The target is bacterial 2-C-methyl-D-erythritol 2,4-cyclodiphosphate synthase.

Target sequence: MAVVKELPSHYRTGIGFDAHLFGPQRKLILGGVEIPYSQGLAGHSDGDVLLHAITDALLGALGLPDIGSQFPDSDSEYLNADSASLLRKIGKRVQTAGYHIANLDCIVVCDEPKLAPHATAIRSRIAGILGIETSRVGIKAKTTEGTFMAIPGKSITAFATVLLHQSQ

Starting minibinder sequence: MGLESGLILLESYLIAARQENLDPAEIYKMLYRQSKQYLKEGEITKEEFKELMKKAKKELKEVKKEQARQ

Computed backbone of the complex, before any changes:
């Protein structure tokens, strides 16, 4: 008896999350764009919380461990790696796995600085890193305003989702 | 992406500089760093880099004049 397999849609989803505190004497880099501000985000890399969230979303969509699990803080290429370069590598891995990015959408919770002036530049930069059209990259900037997951004035939180479609 | 990506970045910086009264000299330096990275990555050509930085210098001079009148 032949078993008729109806394969599910060749779509995969992933989610990513990252948050960092501000630290002194660092540049603020979000989505691969340097943002004018007096502080940047602390951390083991360039502190780009948005690119980290996107990278983890892509890894999750592929069913792979997140960045932290693959590159422990104590030692690795990750500790000194620029987040854009890492995202570019993972984007290529998505392609090699037989997928393309249908779209990605992001939330950045940031009280200061205001991100609205930079939203288009951030979308364009992420799209350029991944080799996709800017229209496939969404970003929404939010403040805490008494509602959400960031320490007001002390941290930035990023959330990302991605939809992959099998390449034909 | 080409020059369009650099122009989008410049526009974002000009808006921020006006809204937050930022120092145009620092904004120029920031744009230079990012545009040099785009050049290194092949996102823009050498000619596009020169065009972008020329436009940025002109636009940021105007922002500086506006700030001086406030």

The structures and the effect of every edit are inferred from computer predictions, and none of them is measured.

Problem: In the binder's first helix, L9 grazes target V33 and A121. In its second, E41 forms salt bridges with target R88 and R125. What does L9V/E41R do?

Solution: Predicted affinity is lower, so the starting design stays. Binder V9 only brushes target A121, R41 sits near target R125, and binder Q34 loses a hydrogen bond to the target G32 backbone. Trading salt bridges for repulsion is the likely cost, though L9V may contribute.

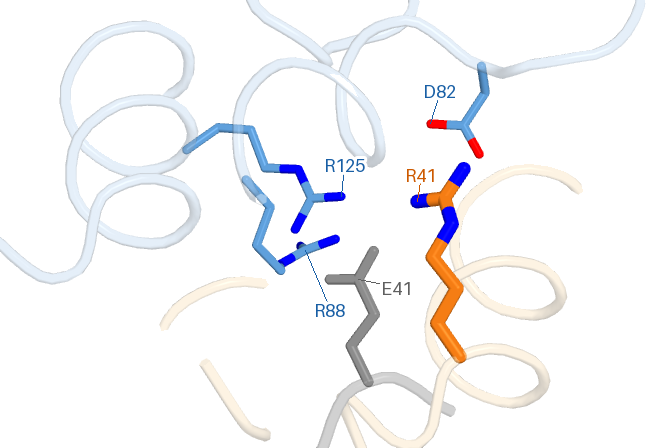
E41R beside target D82, R88 and R125, with the old side chain gray, the new one orange and target residues blue. Only one of the repeated predictions is pictured each time, with dashes for its possible hydrogen bonds; only those that persist from model to model count as bonds in the text.

Problem: Binder M30 rests against target E34, I35 and P36, while Q34 touches target V33 and hydrogen-bonds to the backbone at G32 and E34. How does M30V/Q34N fare?

Solution: It ranks higher and becomes the best design so far. V30 still meets target E34 and P36, and N34 lies against target E34, keeping that backbone bond. Binder A16 gains contact with target P117, so the shorter side chains may let the helices settle closer.

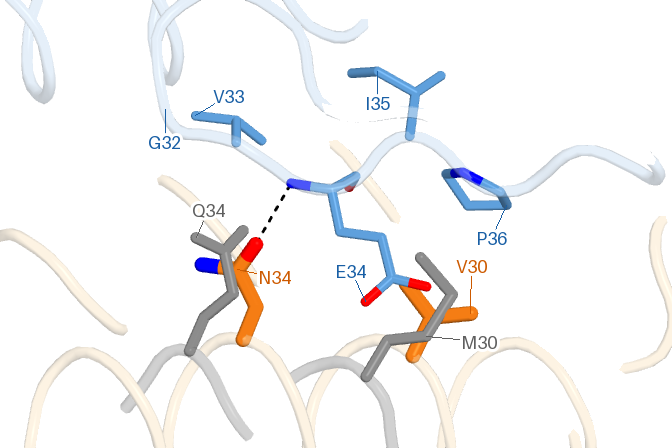
M30V/Q34N along the target stretch from G32 to P36.

Problem: Binder M1 has no stable partner on the target, and I8 lies against target T120 and A121. What follows from M1H/I8H?

Solution: The variant ranks lower and is set aside. H1 skims target I132, and H8 meets target T120, A121 and S124, but binder A16 loses target P117. Perhaps accommodating the ring at position 8 shifts the first helix.

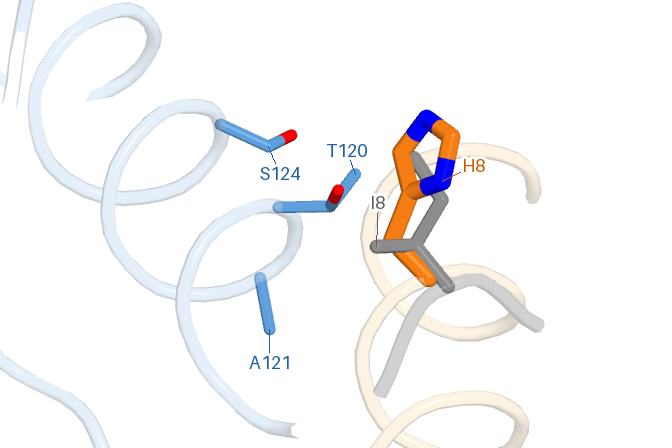
I8H with target T120, A121 and S124.

Problem: Binder Y13 hydrogen-bonds to the target E34 backbone and leans on P36 and H118. L9 grazes target V33 and A121, E20 is near the like-charged target E112, and V30 contacts target E34 and P36. Where does L9W/Y13Q/E20Q/V30K land?

Solution: It ranks far lower, and none of its edits is kept. The binder cannot be placed reliably, leaving no new contacts to interpret. Losing the tyrosine ring is one plausible cause among four simultaneous edits.

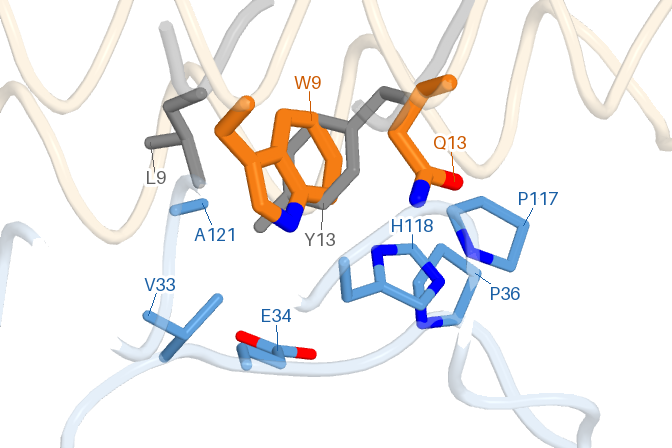
L9W/Y13Q laid onto the earlier design's pose, near target V33, E34, P36 and H118.

Problem: Binder S5, in the first helix, only brushes target S124, and E26, in the second, makes no lasting contact. What comes of S5L/E26Y?

Solution: Predicted affinity is higher, and both edits carry forward. L5 rests on target S124 and R125, while Y26 lies against target P36 and hydrogen-bonds to the target Y37 backbone. Binder Y38 gains a bond to the target G32 backbone as N34 loses its bond to target E34. The benefit probably comes from covering more surface, though neither edit is tested alone.

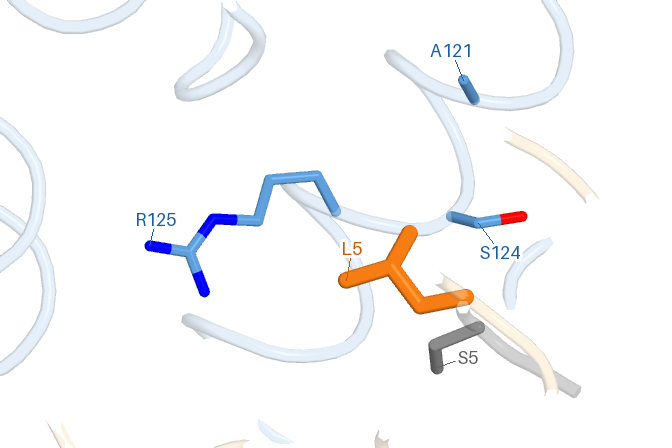
S5L beside target A121, S124 and R125.

Problem: Binder I8 contacts target T120 and A121, L9 skims target V33 and A121, and V30 meets target E34 and P36. Y38 bonds to the target G32 backbone and leans on R125. How does I8K/L9Q/V30T/Y38M compare?

Solution: This round ranks far lower, so the best design so far stands. No dependable binding arrangement emerges. Making three nonpolar side chains polar while removing an aromatic ring may weaken both the interface and the packing between the binder's helices.

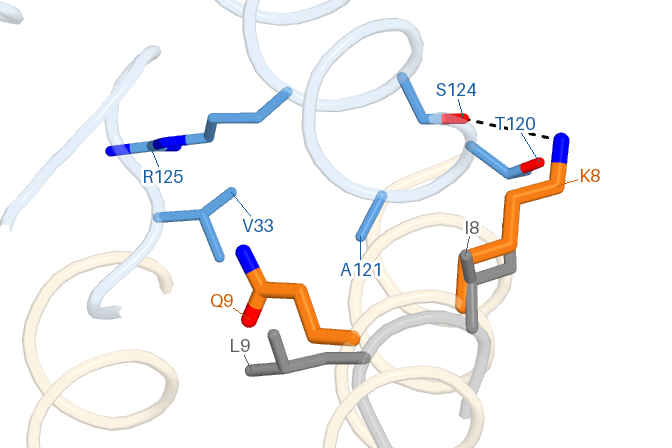
I8K/L9Q near target V33, T120, A121 and S124.

Problem: Binder Y13 spans target P36 and H118 while bonding to the E34 backbone, and binder E20 sits near target E112. What happens with Y13W/E20P?

Solution: Predicted affinity is far lower, and the pair is dropped. The binder's position becomes uncertain. Tryptophan may not fit where tyrosine does, or proline, which lacks a backbone hydrogen-bond donor, may distort the first helix.

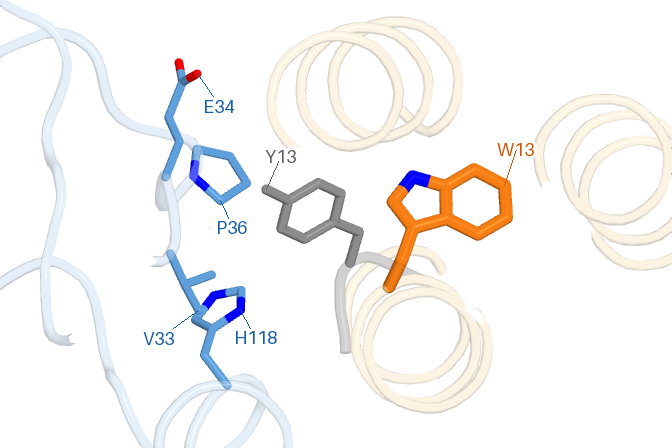
Y13W among target V33, E34, P36 and H118.

Problem: Binder L5 touches target S124 and R125, I8 touches target T120 and A121, and N34 touches target E34. Binder S35 has no consistent contact. What is the effect of L5S/I8E/N34M/S35A?

Solution: The combination ranks higher and is now the best design so far. Position 5, serine again, makes no steady contact, nor does A35. E8 hydrogen-bonds to target S124, and M34 covers target V33 and E34. Elsewhere, binder M1 reaches target G128, E20 is no longer close to target E112, and Y38 loses its bond to target G32. The new polar bond, broader methionine packing and reduced repulsion could each help.

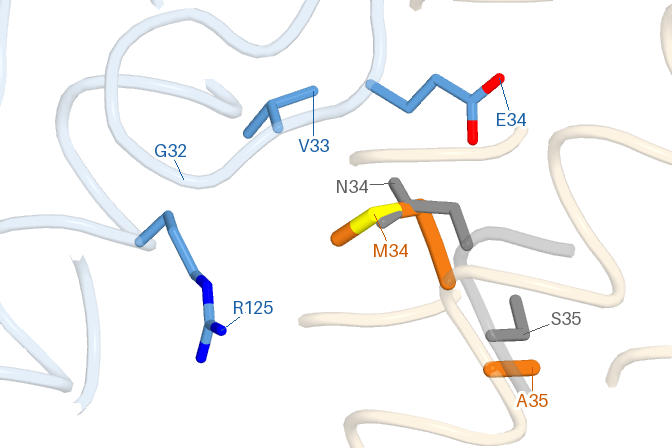
N34M/S35A with target G32, V33, E34 and R125.

Problem: Binder E8 bonds to target S124, A16 sits against target P117, and V30 meets target E34. Y26 engages target P36 and the Y37 backbone. How does E8G/A16D/Y26W/V30M turn out?

Solution: It ranks far lower and is discarded. Without a trustworthy modelled complex, the cause is conjecture. Aspartate may put an unpartnered charge against target P117, while glycine can loosen a helix and has no side chain to bond with target S124.

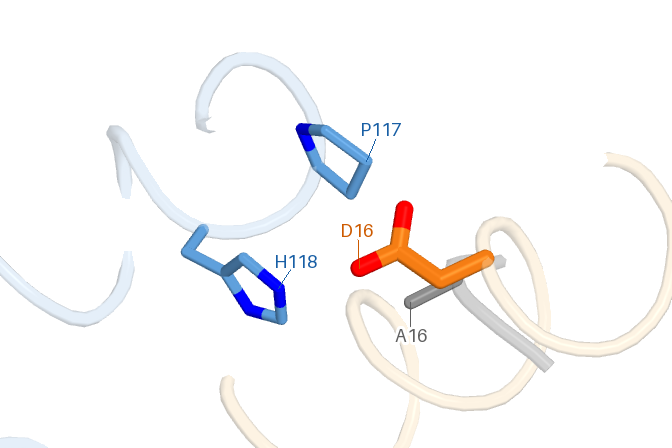
A16D laid onto the earlier design's pose, beside target P117 and H118.

Problem: Binder Y13 and Y26 both contact target P36 and bond to nearby backbone, with Y13 also touching target H118. Binder Q19 grazes target P117, and loop residue L22 grazes target P36. What does Y13R/Q19V/L22E/Y26W bring?

Solution: Far lower predicted affinity leaves the best design so far unchanged. The prediction gives no convincing placement. Replacing both tyrosines and adding charges plausibly disrupts the nonpolar packing around target P36.

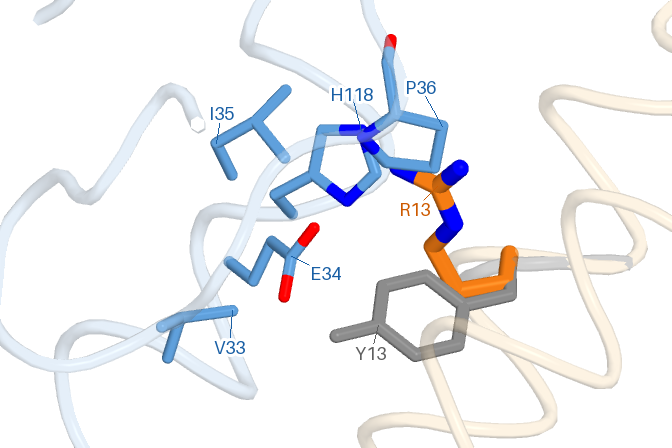
Y13R overlaid on the earlier design's pose, with target V33 through P36 and H118.

Problem: Binder S12 touches target H118, next to Y13 with its contacts at target E34, P36 and H118. E20 brushes target K114, and Y38 lies along target R125. Where does S12H/Y13R/E20D/Y38E rank?

Solution: It ranks far lower and is not kept. New contacts cannot be assigned with confidence. Glutamate might seem a natural partner for target R125, but any attraction is apparently outweighed, perhaps by the loss of two aromatic rings or by crowding at position 12.

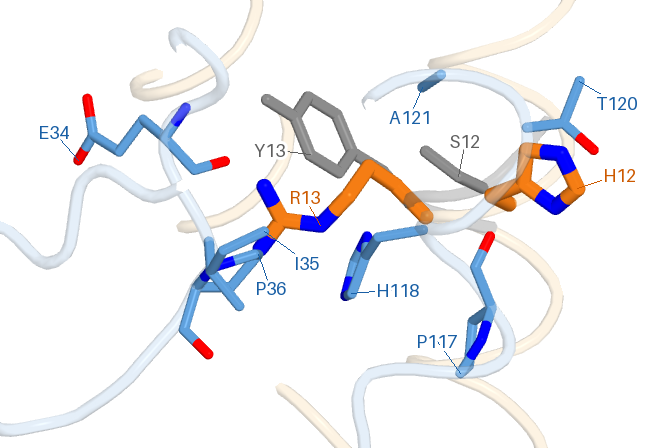
S12H/Y13R laid onto the earlier design's pose, near target E34, P36, P117 and H118.

Problem: Binder E20 makes glancing contact with target K114, and E41 pairs with target R88 and R125. What results from E20G/E41K?

Solution: Predicted affinity is far lower, so both glutamates stay. The variant has no well-defined place on the target. As with E41R, a positive charge facing arginines is the likely problem, and glycine may also destabilize the first helix.

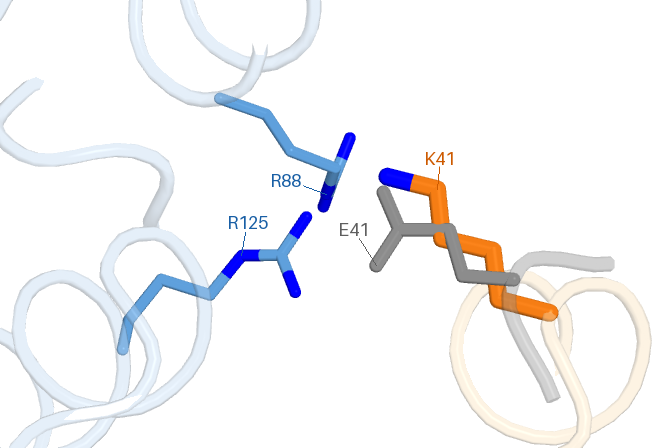
E41K with target R88 and R125.

Problem: Binder Q19 skims target P117, while E41 bridges target R88 and R125. How does Q19K/E41D perform?

Solution: The pair ranks lower and is left behind. K19 has no stable contact, yet D41 keeps both salt bridges, so the contacts do not clearly explain the result. The shorter acid may reach with poorer geometry, or Q19K may be responsible.

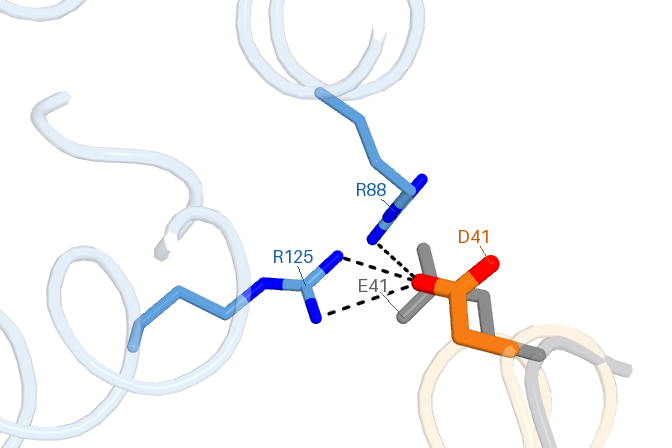
E41D beside target R88 and R125.

Problem: In the binder's second helix, L31 makes no regular target contact, and Q37 lightly touches target D82 and R125. What does L31A/Q37N change?

Solution: Predicted affinity is lower, and neither edit carries forward. A31 and N37 lack steady contacts, and binder M1 loses target G128. Leucine may support the binder's own fold, or the longer reach of glutamine may matter.

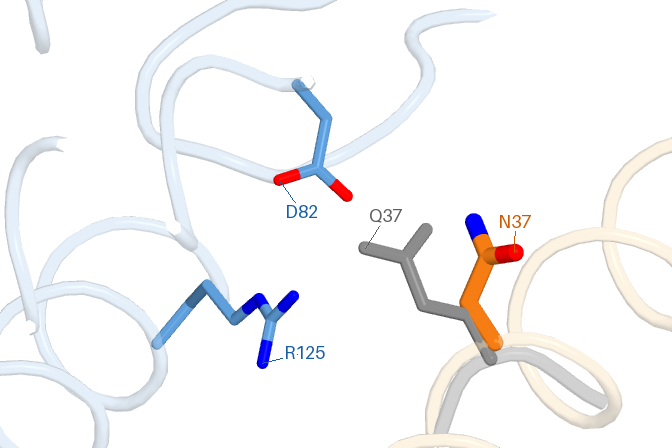
Q37N near target D82 and R125.

Problem: Binder S12 and Y13 both meet target H118, and Y13 also engages target P36 and the E34 backbone. What should we expect from S12I/Y13V?

Solution: This round ranks far lower than the best design so far, which stays. No reliable complex is predicted. Valine lacks tyrosine's reach and hydroxyl, and isoleucine may crowd target H118, so either edit could be the cause.

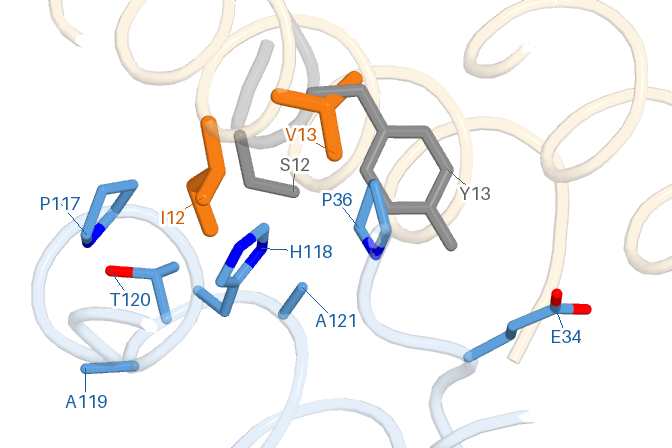
S12I/Y13V superposed on the earlier design's pose, with target E34, P36 and P117 through A121.

Problem: Binder I15 rests on target P117, and E20 just reaches target K114. How does I15M/E20W fare?

Solution: It ranks lower and is not adopted. M15 keeps the contact with target P117, W20 lies against target K114, and binder S12 gains a hydrogen bond to target H118. These contacts do not explain the decline, and they show that added contact need not raise predicted affinity.

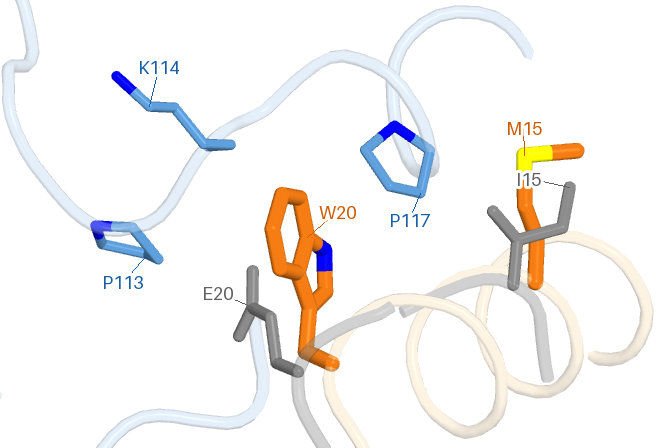
I15M/E20W alongside target P113, K114 and P117.

The best design overall comes from the eighth round. It differs from the start by I8E/E26Y/M30V/Q34M/S35A, ranks far higher, and has a confidently predicted interface.

Final sequence: MGLESGLELLESYLIAARQENLDPAYIYKVLYRMAKQYLKEGEITKEEFKELMKKAKKELKEVKKEQARQ

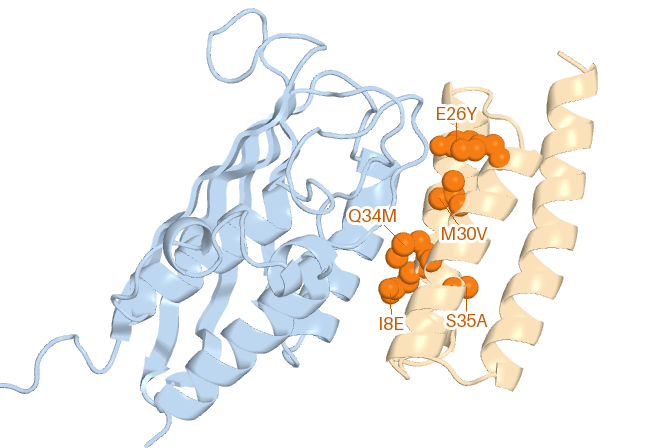
The whole final complex, with the target pale blue, the binder pale orange and side chains that differ from the start as orange spheres.

The predictions favor a binder that covers the target loop from V33 to Y37 with close packing and hydrogen bonds to its backbone. Tyrosines at binder positions 13 and 26 do both, joining I27 around target P36. Nonpolar L9, V30 and M34 cover target V33 and E34, and binder R33 forms a salt bridge with that glutamate. Every variant replacing Y13 or Y26 ranks far lower, though each carries other edits too.

Along the target helix, the favored design puts small S12 against target H118, nonpolar I15 and A16 against target P117, and a hydrogen-bond acceptor, E8, at target S124. Binder Y38 lies along target R125, and position 41 is best left as glutamate, facing target R88 and R125.

The predictions argue against a positive charge at binder position 41 and against losing the interface tyrosines. More tentatively, since the edits come in groups, they disfavor bulk at position 12, charge at 16, and glycine or proline in the first helix.